Ranked variants of a minibinder against RPA-interacting protein A

The target is RPA-interacting protein A from Xenopus laevis: MEAERRHRALYKGTTPPWKETYRKRCVERLKRNRSKLLDKFRQVGERIHGGVGGSFLVQEVMEEEWKAMQSENGSFPSMWKKEAFSQALNIMRDPDELATLEEIKQELLLEEKAMIEEFENILQFEEQCLDSVVELSTGDQIVCPVCNRNYLTVTSCFIVCQCGVYINTQSQGMSIEKLHSLLESSLTSHGYHCTKLPVFSVATELGGAASLFMSCQECDAMVVIL

The starting binder has 65 residues: SSKRVRTIFLVIKFLLKQNGFTASLLFSLERRAYEKLEKKVKDPDEFEMIRRMIHEMVMEIYRNN

Predicted structure:
């Protein structure tokens, strides 16, 4: 830790421009391949496994970007213009250059690991939603408070109605009983201060997160239900 | 039954809205739904009827996207 911090300080002022360009382009290429990696994780029966070197994309990203920079008229060193990435690493003798490339690799591995953790959460949620629907036997006890025409489908993961209500409830741990309690308590609390019947609606944030609101035009109350 | 089909269709639409539509995701969800249904629906004639109804709805989503 101490040596790494001191080492970084020494290199920050001496890092060649082509290595900084290479680092930025590798990070960008890794991020562009996010959807391709997620699609692989969604394939039938495939468990996550590490490739050679303990990663799925990092080696490929570094190799492809090295090749891309070799083919460009830029500041890429002439001594590396004809060497494949793996061969260049084998013959590179400058310990500072090797350390810089290793730091880039480690940065990419951390980024990939964060993506894989996110993918595992995405896949787990998808599985939970599918499991809850297959297990559902009596999911229509509550009339949708937004449309008042259809029964809600309520699970631990979501609340949906064919009228267009789609709410992710993974963070709250939802059930028919809990939702009924939330709706009743909200209506009761409003009734202490106002005689008008409130209206329920759904609002979607820019991030795609949807919430159920209770509002009243008479008293201007607005309450987030979930 | 038609209720089970409608509920699965709503969940698939929910997940496509939540995670973003792609054909890859759509067909992955369909396949994963069939795998779970096959374990729960023991009558093969009932399972095949449900599967065909779900597939028809999935193809409608695909054609409209």
């Amino acid at each position: 830790m101490e040596a790494e911090r001191r080492h970084r300080a020494l290199y920050k002022g001496t890092t060649p421009p082509w290595k900084e360009t290479y680092r930025k382009r590798c990070v960008e290429r890794l991020k562009r391949n996010r959807s391709k990696l997620l699609d692989k994780f969604r394939q039938v029966g495939e468990r996550i496994h590490g490739g050679v070197g303990g990663s799925f994309l990092v080696q490929e990203v570094m190799e492809e970007e090295w090749k891309a920079m070799q083919s460009e008229n830029g500041s890429f060193p002439s001594m590396w213009k004809k060497e494949a990435f793996s061969q260049a690493l084998n013959i590179m003798r400058d310990p500072d250059e090797l350390a810089t490339l290793e730091e880039i690799k480690q940065e990419l591995l951390l980024e990939e690991k964060a993506m894989i953790e996110e993918f595992e959460n995405i896949l787990q949620f998808e599985e939970q939603c599918l499991d809850s629907v297959v297990e559902l036997s009596t999911g229509d006890q509550i009339v949708c408070p937004v449309c008042n025409r259809n029964y809600l489908t309520v699970t631990s993961c979501f609340i949906v109605c064919q009228c267009g209500v789609y709410i992710n409830t993974q963070s709250q741990g939802m059930s028919i009983e809990k939702l009924h309690s939330l709706l009743e308590s909200s209506l009761t609390s409003h009734g202490y201060h106002c005689t008008k019947l409130p209206v329920f609606s759904v609002a979607t944030e820019l991030g795609g997160a949807a919430s159920l609101f209770m509002s009243c035009q008479e008293c201007d109350a607005m309450v987030v239900i979930l | 039954s038609s209720k089970r089909v409608r509920t699965i269709f709503l969940v698939i639409k929910f997940l496509l809205k939540q995670n973003g539509f792609t054909a890859s995701l759509l067909f992955s969800l369909e396949r994963r739904a069939y795998e779970k249904l096959e374990k729960k629906v023991k009558d093969p004639d009932e399972f095949e009827m449900i599967r065909r109804m779900i597939h028809e709805m999935v193809m409608e989503i695909y054609r409209n996207n």

The site combines a target helix with neighboring strands. Target F125, C129, V133, F158, V160 and Y166 form a largely hydrophobic surface under the binder's first helix. The second helix meets the target's acidic E126, E127, D131 and E135, along with its R42. All structures and outcomes described here come from computation, and none was measured at the bench.

The first candidate changes L to R at position 29 and ranks far lower than the start. Binder L29, in the second helix, rests against target E126. Arginine might seem a good partner for that acid, but the model cannot place this binder reliably. A long, charged side chain may fit poorly where leucine sat.

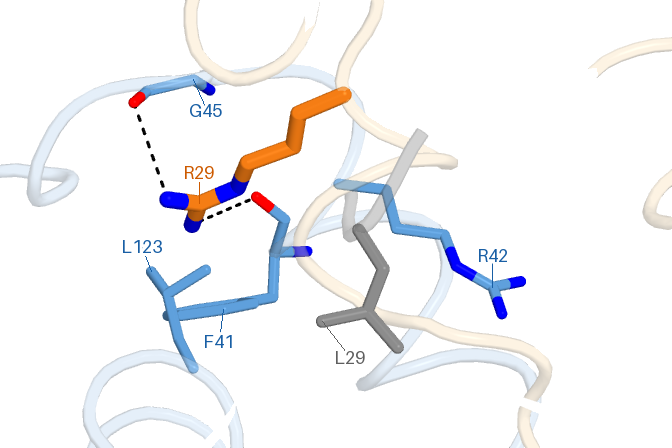
L to R at position 29, with the old binder overlaid on the new pose, the old side chain gray, the new one orange, and target F41, R42 and L123 blue. Throughout, dashed lines are the polar contacts of just the one model drawn; the text goes by what most predictions agree on, which may be fewer bonds.

Changing K to H at position 3 and I to L at position 8 leaves the ranking about level. On the first helix, histidine forms a hydrogen bond to target Q141, and leucine covers target V133 as isoleucine did. Binder R4 gains contacts while V11 and F14 lose some, so the effects may cancel.

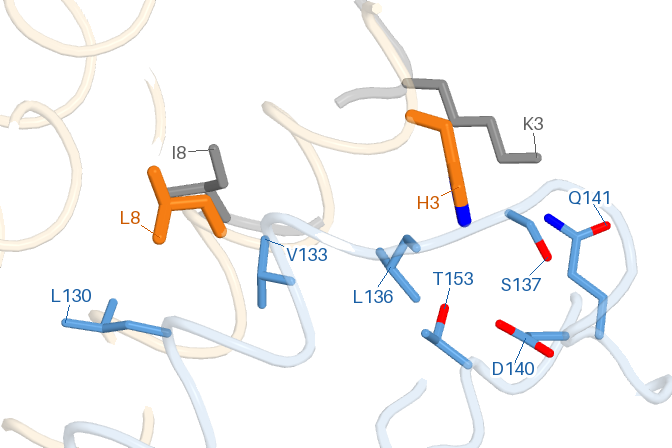
K to H at position 3 and I to L at position 8, with target V133, S137 and Q141.

With K to N at position 3, the design again ranks about the same. Lysine only grazes target S137, whereas asparagine lies against T138 in the same target loop, with no evident benefit.

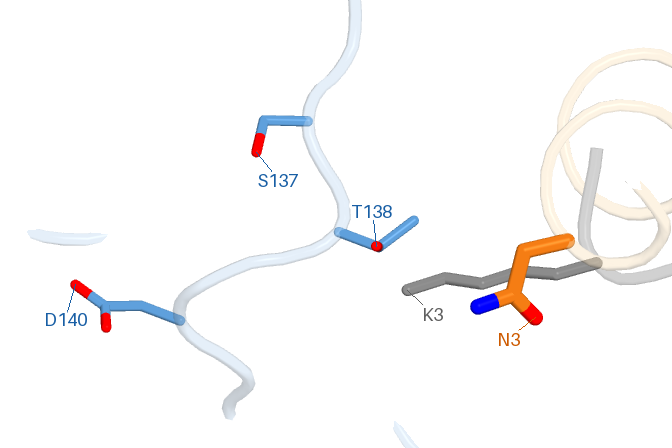
K to N at position 3, with target S137, T138 and D140.

F to I at position 14 is predicted to impair binding. The binder's aromatic ring reaches from target F125 on the helix to F158, V160, Y166 and N168 on the strands. Isoleucine loses target F125 and N168, suggesting that a smaller, branched side chain cannot span this broad surface.

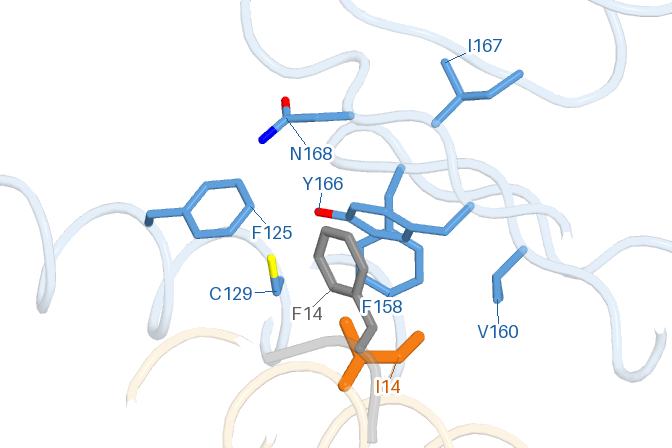
F to I at position 14, with target F125, F158, V160, Y166 and N168.

A candidate with R to I at position 31 ranks slightly lower. This second-helix arginine donates a hydrogen bond to the backbone of target R42. Isoleucine's side chain cannot do so and finds no lasting partner, which may explain the small cost.

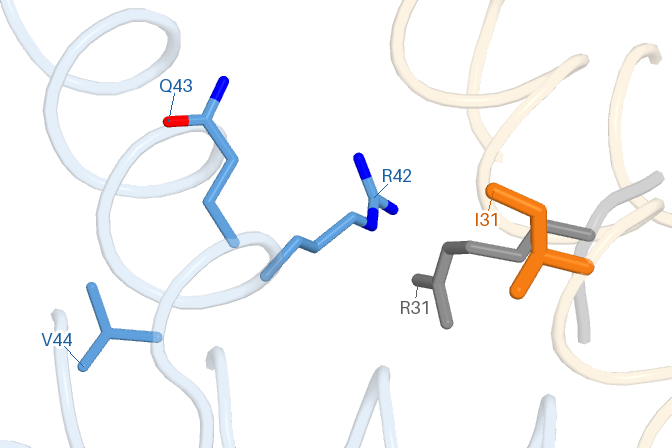
R to I at position 31, with target R42, Q43 and V44.

S to Y at position 28 makes little difference to the ranking. Tyrosine lies against target R42, which serine hardly reaches. However, binder R31 loses its hydrogen bond, and binder R32 loses both a salt bridge to target E126 and an unfavorable approach to target R42. The trade appears even, and the start remains the running best.

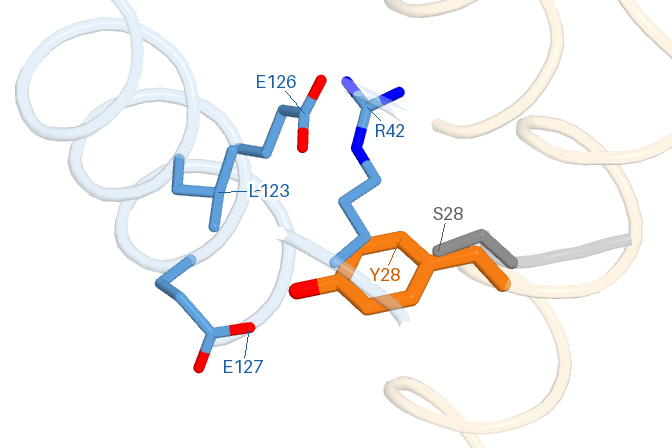
S to Y at position 28, with target R42, L123, E126 and E127.

K to H at position 17 is predicted to improve binding, and this candidate becomes the running best. Both side chains sit against target Y166, so the contacts alone do not explain the gain. A compact ring may suit the tyrosine better than a flexible, charged chain.

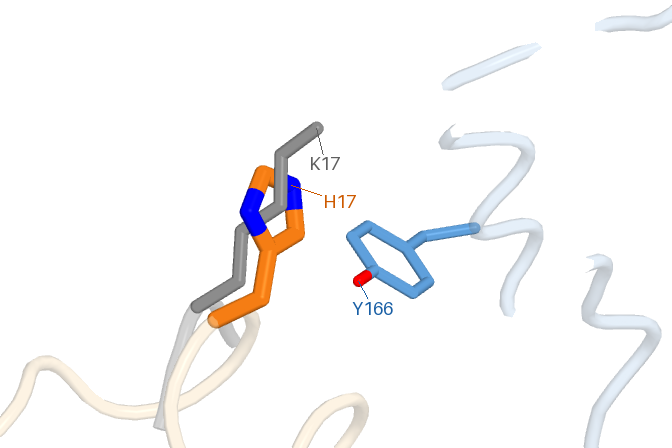
K to H at position 17, with target Y166.

Adding K to H at position 40 leaves the rank essentially unchanged. The second helix exchanges a salt bridge with target E135 for simple contact with it, as fits a mostly neutral histidine. That charge pair seems dispensable, and the change is not kept.

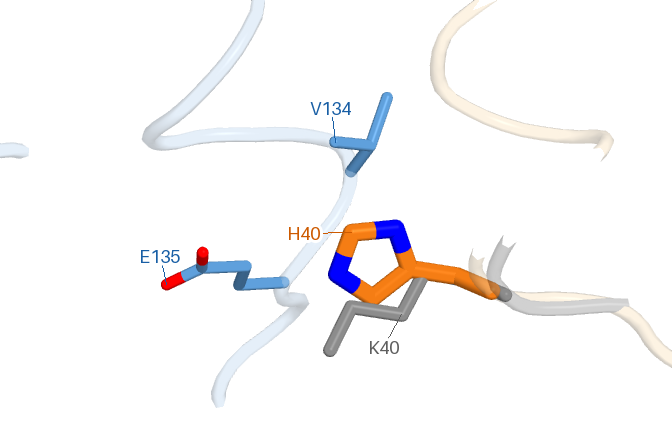
K to H at position 40, with target V134 and E135.

The next candidate combines V to A at position 11 with S to Y at position 28 and ranks higher, so both changes carry forward. Alanine keeps valine's contacts with target V133 and F158 but gives up C129. Binder F14 now reaches that cysteine, and binder L15 reaches target L130, as though a smaller side chain lets the first helix settle closer. At binder position 28, a hydrogen bond to the backbone of target R42 gives way to tyrosine packing against that residue. Tyrosine alone was neutral earlier, which points toward alanine, although that comparison lacked binder H17.

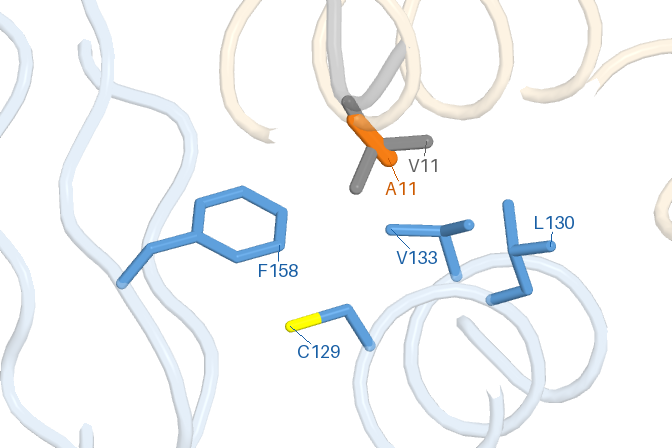
V to A at position 11, with target C129, L130, V133 and F158.

On this new running best, K to H at position 40 again ranks about level. Histidine preserves contact with target V134 and E135 without the salt bridge, further suggesting that charge matters little here. Lysine stays.

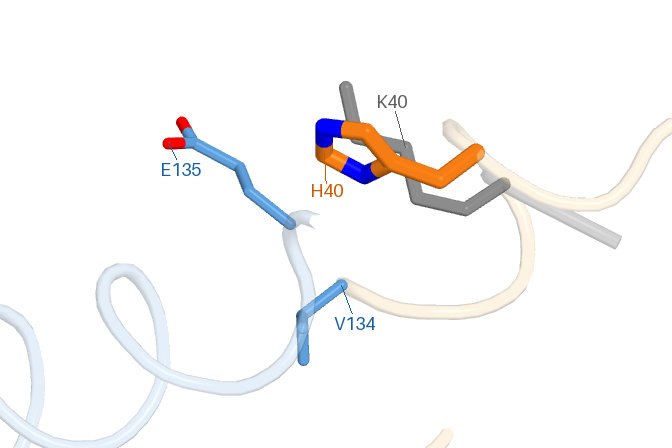
K to H at position 40, beside target V134 and E135.

T to S at position 22 has no appreciable effect on predicted binding. The position lies in the binder loop between the two helices, and neither small polar residue holds a steady contact with the target.

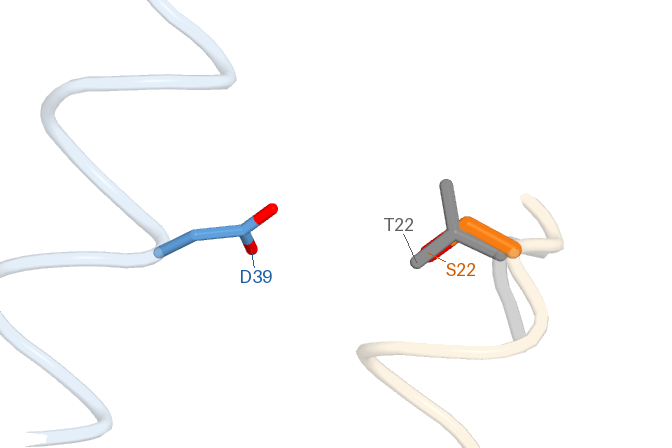
T to S at position 22, with target D39.

Together, R to K at position 4 and A to V at position 11 are predicted to impair binding. Where arginine only brushed target V134, lysine forms hydrogen bonds to the backbone of target V133, V134 and L136. Valine regains target C129, but binder F14 loses it and binder L15 loses target L130. This reverses the earlier rearrangement, consistent with valine propping its neighbors away from the target. The pair is not kept.

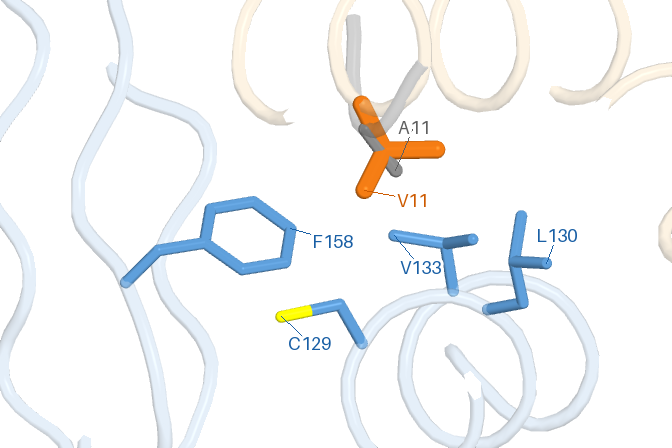
A to V at position 11, with target C129, L130, V133 and F158.

R to N at position 32 ranks alongside the running best without replacing it. The salt bridge to target E127 becomes a hydrogen bond, and asparagine also touches target L130. A neutral polar group seems adequate at this point on the second helix.

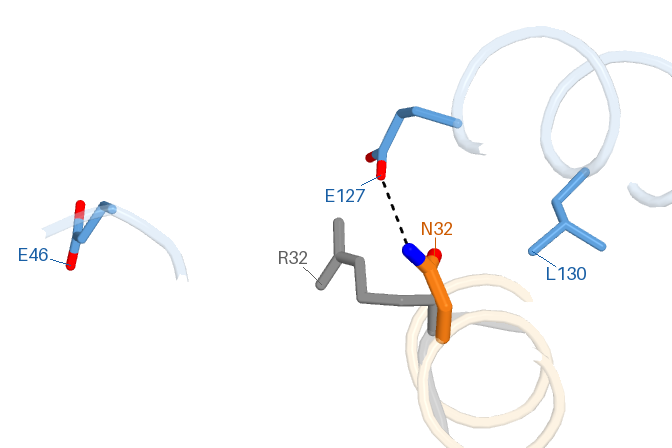
R to N at position 32, with target E46, E127 and L130.

On its own, R to K at position 4 ranks slightly higher and joins the running best. Lysine replaces arginine's glancing contact with hydrogen bonds to the backbone of target V134 and L136, plausibly using carbonyls exposed where the target helix ends. Since lysine is mildly favorable alone, the earlier pair's decline can be traced to valine at binder position 11.

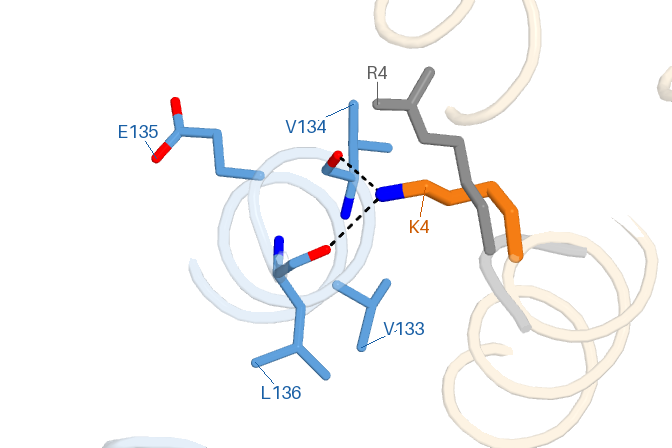
R to K at position 4, with target V133, V134, E135 and L136.

Pairing K to R at position 3 with K to H at position 36 leaves predicted binding about the same, and neither is kept. Arginine maintains lysine's salt bridge to target D140. Histidine gives up salt bridges to target E127 and D131 and contact with V134, but still touches both acids and forms a hydrogen bond to E127, which may compensate.

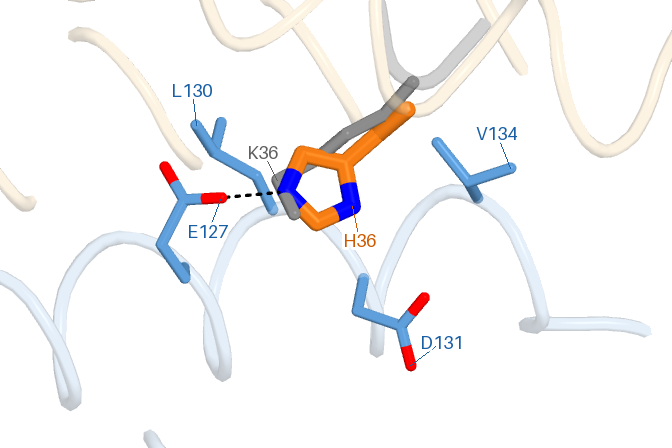
K to H at position 36, with target E127, L130, D131 and V134.

The best design overall is: SSKKVRTIFLAIKFLLHQNGFTASLLFYLERRAYEKLEKKVKDPDEFEMIRRMIHEMVMEIYRNN

It carries R to K at position 4, V to A at position 11, K to H at position 17 and S to Y at position 28. It ranks far higher than the start, and its interface is predicted with confidence.

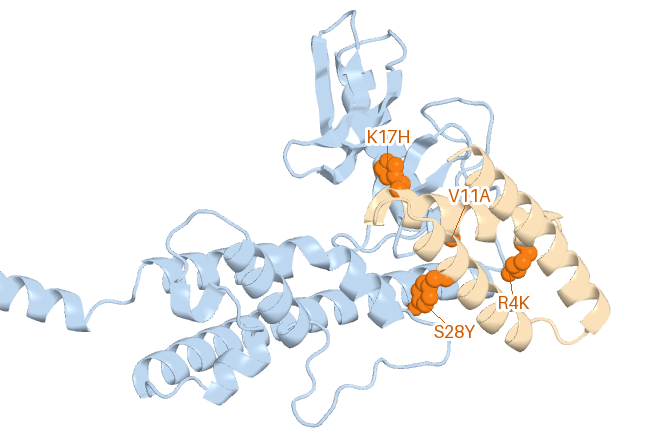
The final complex, with the target pale blue, the binder pale orange and the side chains that differ from the start as orange spheres.

Against this target, the predictions favor a first helix fitted closely to the hydrophobic surface. On the binder, that means a small residue at position 11, a broad aromatic ring at 14, and histidine over lysine at 17. Binder L10 and L15 extend this packing, though neither was varied. Near the start of the helix, lysine at 4 offers a slight advantage, while binder K3 and R6 pair with target D140.

On the second helix, the predictions favor keeping leucine at 29 and accept either charged or neutral polar side chains at 32, 36 and 40, along the target's acidic stretch. Tyrosine at 28 fits against target R42 but shows no benefit alone. The modelled choices to avoid are arginine at 29 above all, then isoleucine at 14 and valine at 11, and more mildly isoleucine at 31.